Tuning an antibody Fv against a MafI family immunity protein

The target was a MafI family immunity protein: MERYVYLRSLITALLEDSPLTREEVIEDVRHLMSVGEEELAFYTMCSWLYEDALSITSSYYKRLVFAADELGTPESIRKLDELIEG

The starting Fv paired a heavy chain (HC) with a light chain (LC): VH: QVQLQQSGPRLVRPSQTLSLTCAISGDSITSDFSYWSWIRQSPSRGLEWLGRTKVNRRVRNDYAVSVKSRITVNPDTSRNQFTLQLNSVTPEDTALYYCARLRFPFKRRPRGLDYWGQGTLVTVSS VL: QSALTQPASVSGSPGQSITISCTGTSSDVGGFYPVSWYQQHPDKAPKVLLYEVSKRPSGVSSRFSGSKSGNTASLTISGLQAEDQADYHCSSFLFFGRFVFGGGTKLTVL

In silico complex, binder last:
Amino acid sequence: MERYVYLRSLITALLEDSPLTREEVIEDVRHLMSVGEEELAFYTMCSWLYEDALSITSSYYKRLVFAADELGTPESIRKLDELIEG
Amino acid sequence: QVQLQQSGPRLVRPSQTLSLTCAISGDSITSDFSYWSWIRQSPSRGLEWLGRTKVNRRVRNDYAVSVKSRITVNPDTSRNQFTLQLNSVTPEDTALYYCARLRFPFKRRPRGLDYWGQGTLVTVSS
Amino acid sequence: QSALTQPASVSGSPGQSITISCTGTSSDVGGFYPVSWYQQHPDKAPKVLLYEVSKRPSGVSSRFSGSKSGNTASLTISGLQAEDQADYHCSSFLFFGRFVFGGGTKLTVL
Repeated sequence: MERYVYLRSLITALLEDSPLTREEVIEDVRHLMSVGEEELAFYTMCSWLYEDALSITSSYYKRLVFAADELGTPESIRKLDELIEG
Repeated sequence: QVQLQQSGPRLVRPSQTLSLTCAISGDSITSDFSYWSWIRQSPSRGLEWLGRTKVNRRVRNDYAVSVKSRITVNPDTSRNQFTLQLNSVTPEDTALYYCARLRFPFKRRPRGLDYWGQGTLVTVSS
Repeated sequence: QSALTQPASVSGSPGQSITISCTGTSSDVGGFYPVSWYQQHPDKAPKVLLYEVSKRPSGVSSRFSGSKSGNTASLTISGLQAEDQADYHCSSFLFFGRFVFGGGTKLTVL
């Protein structure tokens, strides 16, 4: 499996399970993945979780950490542990 | 029209706490897409980001590593203002202090620090 | 850890064009968040001059333009005027409301 296909599938699953509510953000993340901008797609998703202060579970946070490691972008999740509320 | 008005003492003794206030008019401290920041400027170090508060929905703060152990930024939503507290100051903290707003529009990249306070020169000396 | 690198000073004559560089890394200037530029006259607060590399806020002359290539952003001032004599600061957005600044460039108009 090519690495970009793997990364796209990882981010797609995270997006589908996300608490994001803004349809324009969701569409933007999908568009960025479709044009090969997986890192920017992941960052966009993480930025909007933070901007809207959306609650996430500890298990979802761990999935975000794993994706950040796979992408090599640990700064993308730096403040997202603050969103864990149960 | 957004305006940031600073206040606070200009002389602080070593080991004391530096405290400055930034009052916001023309915008709300709780507005979406805004970060409310403190920056200082000295001849030797130039502009230096110190920290910021983000207040929409709930308070979220972040600070520069260099001052993290000594800094607090406190929003006051009822007064539409935010404060900088820097503990245990030394002469190295002598600088011109600014508050500023970072705008981060919904679908656009950051617009930089678009509104700045007038600046407060704080001298730390005996 | 270095801030963004700018020349300490630049000079030019009225009517000339000058360019100020701002060099960072792939994690800031070279990343996907663009550079901003600030103009600061003596005894005044900095004022945003350009954002998103090259976009001008309302009221900023088209004589100011910006570009980026790799890890280096550039501010170009064409048709240099005496009022352009000021300090110029670049900055890069990092993540979640953090910034890094360049060391600043003093522009002298001779």

The site was mostly helical, with aromatic Y43, W48 and Y50 among acidic E24, E51, D52 and E75 and basic R22, R78 and K79. Antibody residues carry HC or LC, and unlabelled residues belong to the target. Numbering runs sequentially along each chain, following no antibody scheme. All structures and effects on binding were computational predictions, not measurements.

The first design made HC F106->E in CDR-H3, where phenylalanine lay against R22, E24, V25 and W48. According to the structural model, this greatly decreased binding relative to the starting Fv. Glutamate found no lasting partner, and HC D62 lost its salt bridge to K79. An acid probably suited neither the W48 ring nor nearby E24.

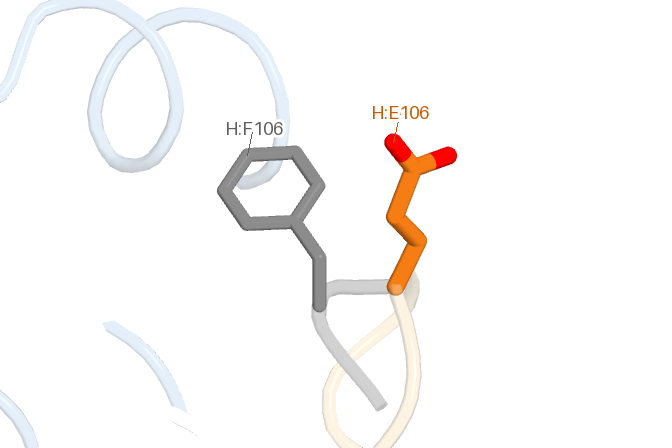
HC F106->E, with the old binder laid onto the new pose, the old side chain gray and the new orange; target residues, otherwise blue, are too distant to appear. Throughout, dashed lines are the polar contacts of just the one model drawn; a bond that most other predictions lack is treated as absent in the text.

HC N56->Y replaced a CDR-H2 asparagine that hydrogen-bonded to the E51 backbone. Following this change, the complex was predicted to be more stable, and the design became the current lead. Tyrosine only grazed R22, E51, D52 and A53, so the benefit may have been indirect: HC Y35 now met Y50, and the LC F95 backbone bonded to R78.

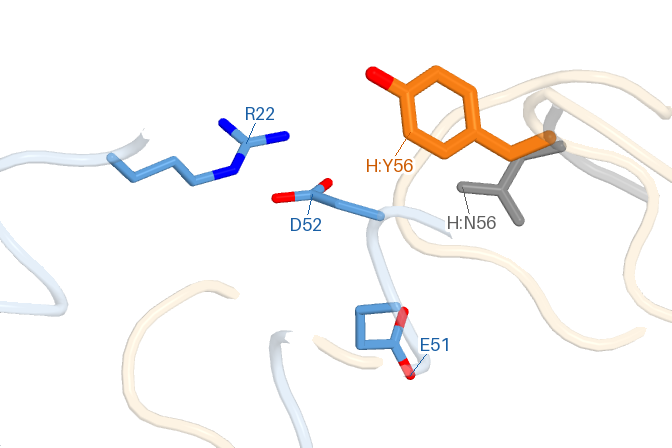
HC N56->Y with target R22, E51 and D52.

LC L94->D altered a CDR-L3 leucine with no consistent target contact. The variant was expected to bind far more weakly than the current lead. The model could not place it reliably, leaving its contacts uncertain.

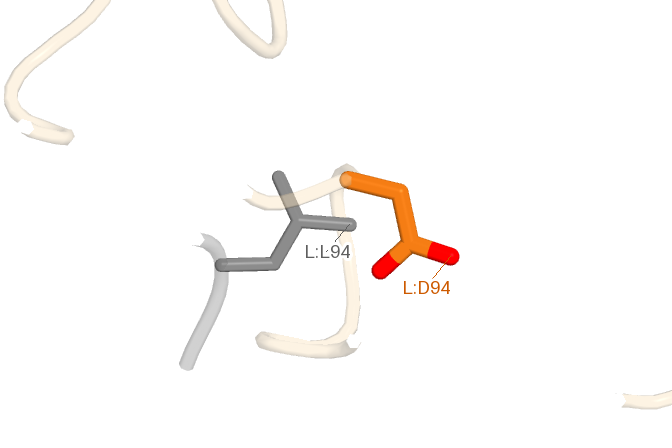
LC L94->D laid onto the earlier pose, with no target residue close enough to draw.

In HC Y35->N/R60->F/F104->H, the CDR-H1 tyrosine had touched Y50 and bonded to E51. The CDR-H2 arginine had contacted Y50 and A53, bonding to the Y50 backbone, and the CDR-H3 phenylalanine had covered S47, W48 and E51. Set against the current lead, this was a much weaker predicted binder. The pose shifted, with HC F60 keeping the packing without the bond, HC H104 retaining only E51 and HC N35 scarcely reaching it. Any of these losses could have mattered.

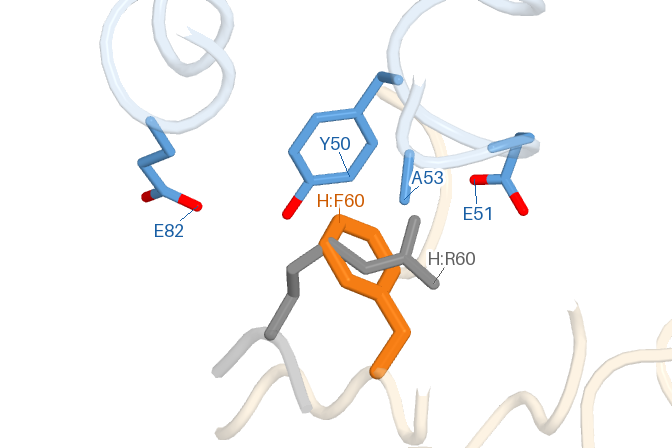
HC R60->F with target Y50, E51, A53 and E82.

Next came HC F33->V/F106->P/R109->F. HC F33 in CDR-H1 had touched W48, HC F106 had touched E24, V25 and W48, and HC R109 in CDR-H3 had lacked a steady partner. Swapped into the current lead, these changes boosted predicted binding and were carried forward. Valine lost contact, proline rested on R22 and W48, and phenylalanine reached L40 and Y43, while the HC K107 backbone bonded to W48. New hydrophobic packing plausibly helped, though this design alone could not apportion credit.

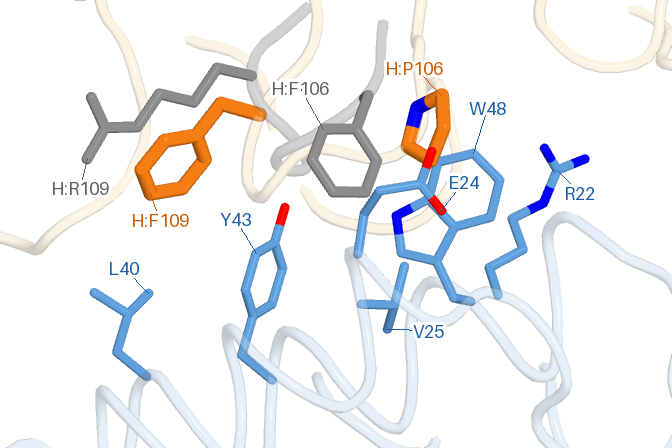
HC F106->P/R109->F with target R22, E24, V25, L40, Y43 and W48.

HC K54->L/HC P105->L/LC R98->S replaced a CDR-H2 lysine salt-bridged and hydrogen-bonded to E51, a CDR-H3 proline skimming W48, and a CDR-L3 arginine near like-charged R78. The model indicated decreased binding. HC L54 moved onto Y50, while the other new residues made only glancing contact. Losing the E51 bonds may have outweighed any relief of repulsion.

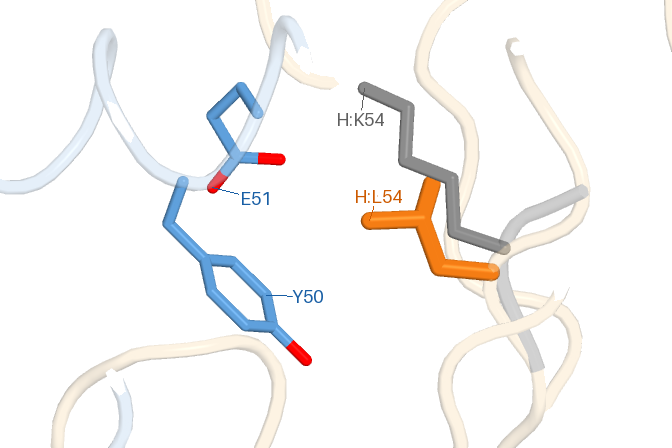
HC K54->L with target Y50 and E51.

HC F104->Y/HC P105->W/LC F32->Y changed the ring on W48 and E51, its neighbouring proline, and a CDR-L1 ring on E39, L40 and Y43. Afterwards, the modelled complex was less stable. HC Y104 bonded to Y43, LC Y32 bonded to E39 but left Y43, and HC W105 merely brushed W48. New hydrogen bonds may not have repaid the cost of stripping water from the hydroxyls.

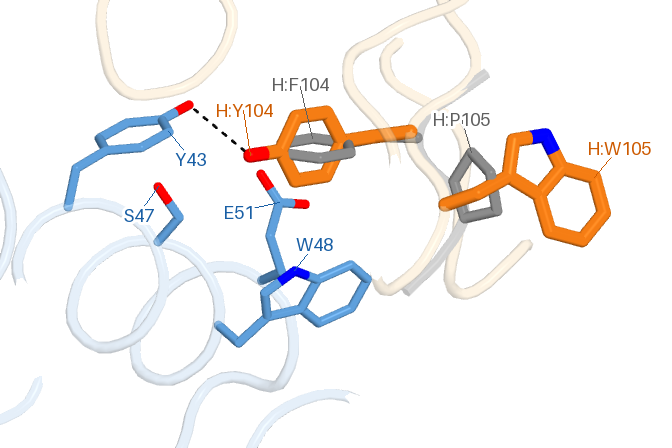
HC F104->Y/P105->W with target Y43, S47, W48 and E51.

In HC R57->N/HC R108->M/LC F32->M, the first arginine, in CDR-H2, had bonded to the D52 backbone. The second, in CDR-H3, had paired with D28 and leaned on L32 and L40, and the phenylalanine had covered E39, L40 and Y43. Much weaker binding than the current lead's was expected. HC N57 and LC M32 preserved their contacts but HC M108 held none, making the lost salt bridge and packing the likeliest cause.

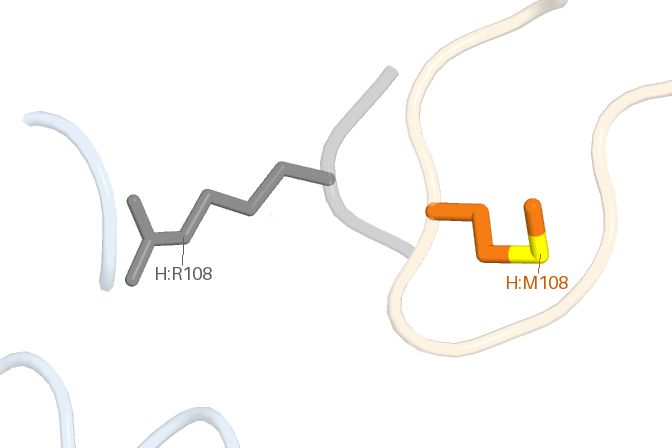
HC R108->M, with the old binder laid onto the new pose and no target residue close enough to draw.

LC L94->D was then tried in the current lead, where leucine still lacked steady contact. This variant was a weaker predicted binder. Aspartate found no partner either, and LC F95 left S76, although LC Y33 gained Y43. Leucine may have supported the loop's shape.

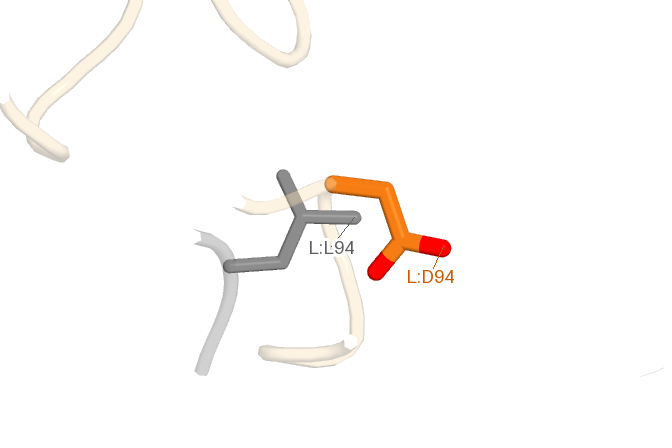
LC L94->D, with the old binder laid onto the new pose and no target residue within drawing range.

HC F109->R restored the original arginine in place of the ring on L40 and Y43. Swapped into the current lead, it severely impaired predicted binding. Arginine kept only L40, HC R108 lost its bridge to D28, and HC K107 lost its bond to W48. This single reversal suggested that the ring both covered a hydrophobic patch and steadied its neighbours.

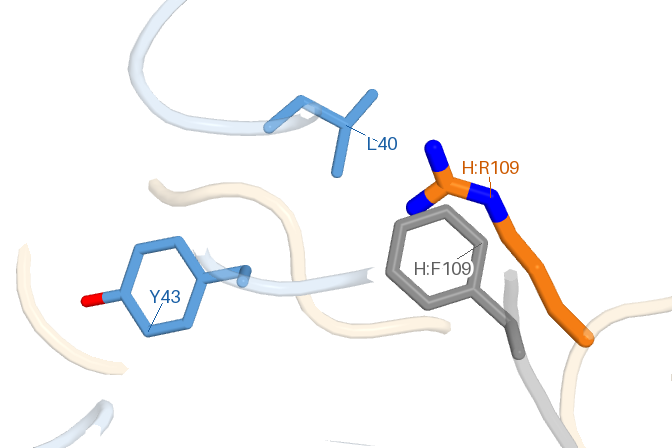
HC F109->R with target L40 and Y43.

HC Y35->R replaced a tyrosine that touched and hydrogen-bonded to E51. According to the model, binding was essentially unaffected, and the current lead stayed. HC R35 and HC R52 formed salt bridges to E51 while HC K54 lost its own, so the acid seemingly just traded partners.

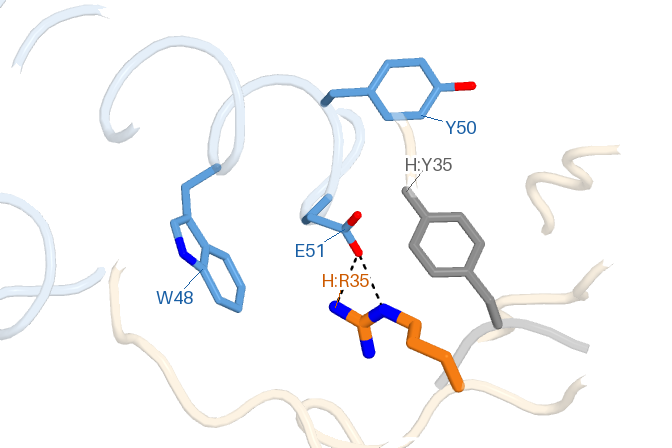
HC Y35->R with target W48, Y50 and E51.

HC D32->W removed a CDR-H1 aspartate salt-bridged to R22. Following the change, the complex was computed to be less stable. Tryptophan lay against R22 and W48, while HC P106 lost R22. The added bulk apparently could not replace the charge pair.

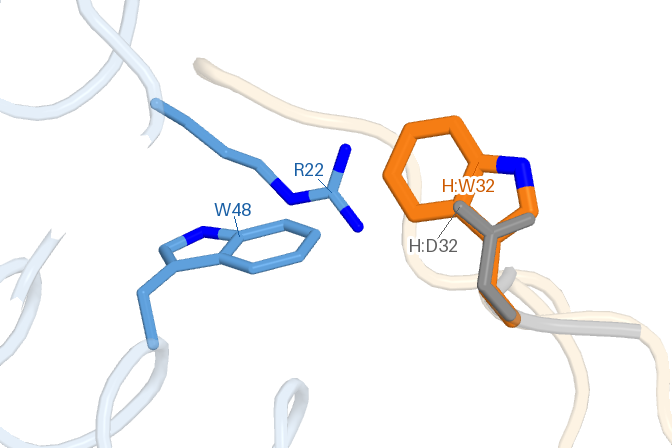
HC D32->W with target R22 and W48.

HC P106->F returned phenylalanine to where proline met R22 and W48. The variant was expected to bind more weakly than the current lead. The ring kept both partners and added E24 and V25, so contacts did not explain the result. Proline's rigidity may have favored a useful loop shape.

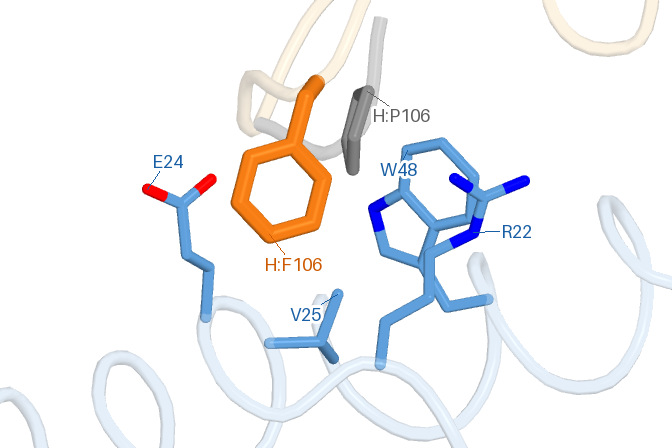
HC P106->F with target R22, E24, V25 and W48.

HC P105->F/HC P106->I/LC F32->W replaced both prolines beside W48 and the ring on E39, L40 and Y43. Against the current lead, this was a weaker modelled binder. HC F105 hardly reached W48, HC I106 met E24, V25 and W48, and LC W32 lost E39. The HC K107 backbone bond to W48 vanished, perhaps reflecting a changed loop shape.

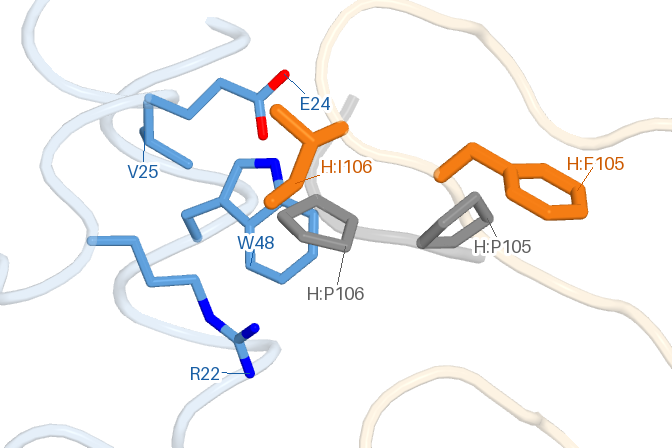
HC P105->F/P106->I with target R22, E24, V25 and W48.

HC R52->Y/F104->E/F109->L changed a CDR-H2 arginine bonded to Y50, the ring on W48 and E51, and the ring on L40 and Y43. Together they sharply impaired predicted binding. Tyrosine kept the Y50 bond, glutamate bonded to S47 but pressed against E51, and leucine only skimmed L40. Charge repulsion and lost aromatic packing probably both contributed.

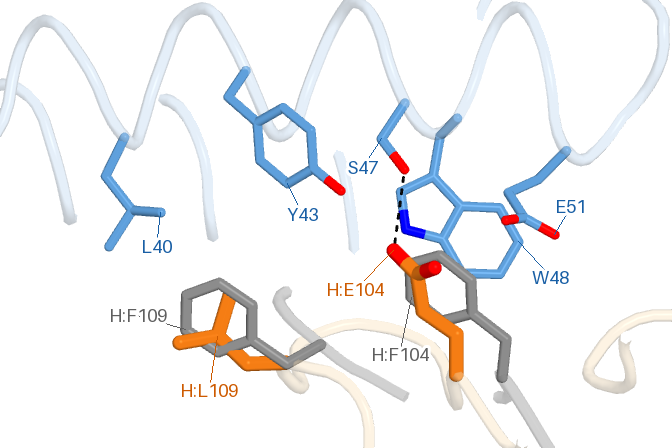
HC F104->E/F109->L with target L40, Y43, S47, W48 and E51.

LC F95->S removed a CDR-L3 ring lying against Y43, E75 and S76. According to the model, binding increased, and this design became the current lead. Serine hydrogen-bonded to E75 and R78, while LC Y33 settled against Y43 and E75. A small polar residue seemed to fit this charged spot better.

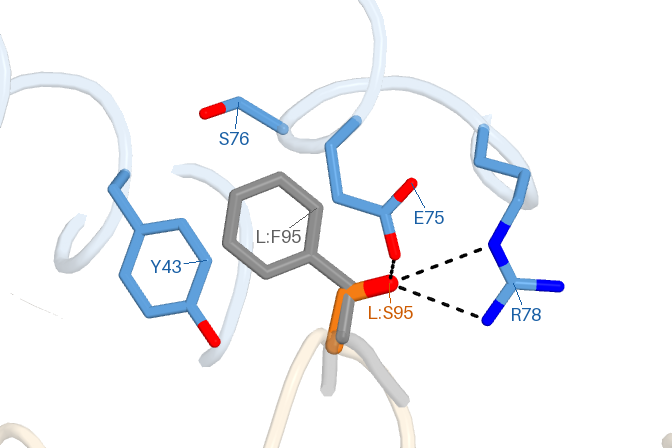
LC F95->S with target Y43, E75, S76 and R78.

HC R58->Y altered a CDR-H2 arginine loosely brushing A53, E82 and L83. Afterwards, the predicted complex was about equally stable, and the change was not kept. Tyrosine rested on A53, probably too peripheral a contact to matter.

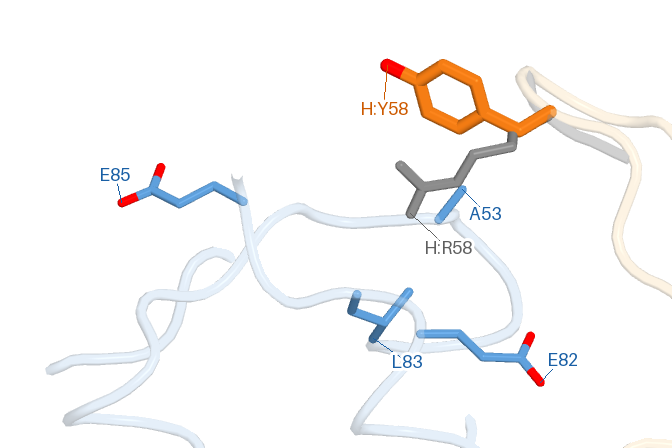
HC R58->Y with target A53, E82, L83 and E85.

HC F104->I/LC Y33->N/LC S95->G replaced the ring on W48 and E51, the CDR-L1 tyrosine on Y43 and E75, and the serine bonded to E75 and R78. Weaker binding than the current lead's was expected. Isoleucine and glycine made only faint contacts, and asparagine held none. The smaller residues presumably gave up too much packing and hydrogen bonding.

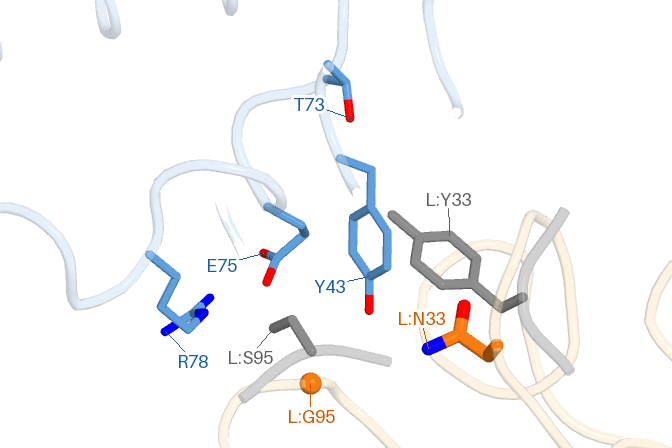
LC Y33->N/S95->G with target Y43, T73, E75 and R78.

The best design combined HC F33->V/N56->Y/F106->P/R109->F with LC F95->S. Its interface was confidently modelled, and it was predicted to bind far better than the start: VH: QVQLQQSGPRLVRPSQTLSLTCAISGDSITSDVSYWSWIRQSPSRGLEWLGRTKVYRRVRNDYAVSVKSRITVNPDTSRNQFTLQLNSVTPEDTALYYCARLRFPPKRFPRGLDYWGQGTLVTVSS VL: QSALTQPASVSGSPGQSITISCTGTSSDVGGFYPVSWYQQHPDKAPKVLLYEVSKRPSGVSSRFSGSKSGNTASLTISGLQAEDQADYHCSSFLSFGRFVFGGGTKLTVL

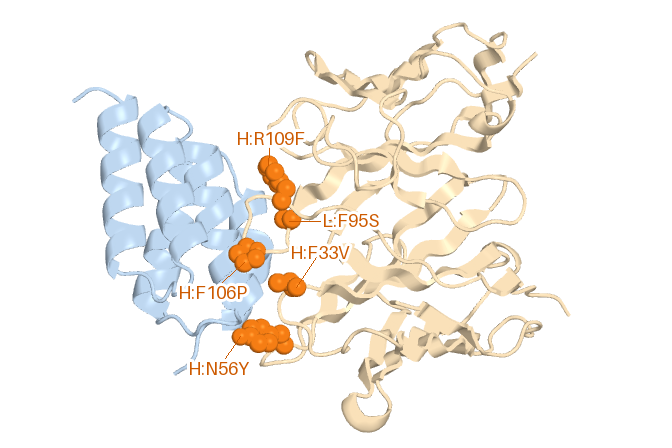
The final complex, with the target pale blue, the binder pale orange and side chains differing from the start as orange spheres.

Against this target, the predictions favored aromatic rings on the nonpolar surfaces: HC F109 and LC F32 on L40 and Y43, HC F104 on W48, and LC Y33 on Y43. Of these, only HC F109 was tested alone, and LC F96, spanning Y50 and L80, was never varied. Around the rings, the favored design matched charges, pairing HC D32 with R22, HC K54 with E51, HC R108 with D28, and HC D62 with R78 and K79.

Bulk was not preferred everywhere, since proline at HC 106 and serine at LC 95 each outperformed phenylalanine in the model. The predictions argued against acids at HC 106, LC 94 and probably HC 104, against removing the HC 109 ring, and against trading salt bridges for nonpolar bulk.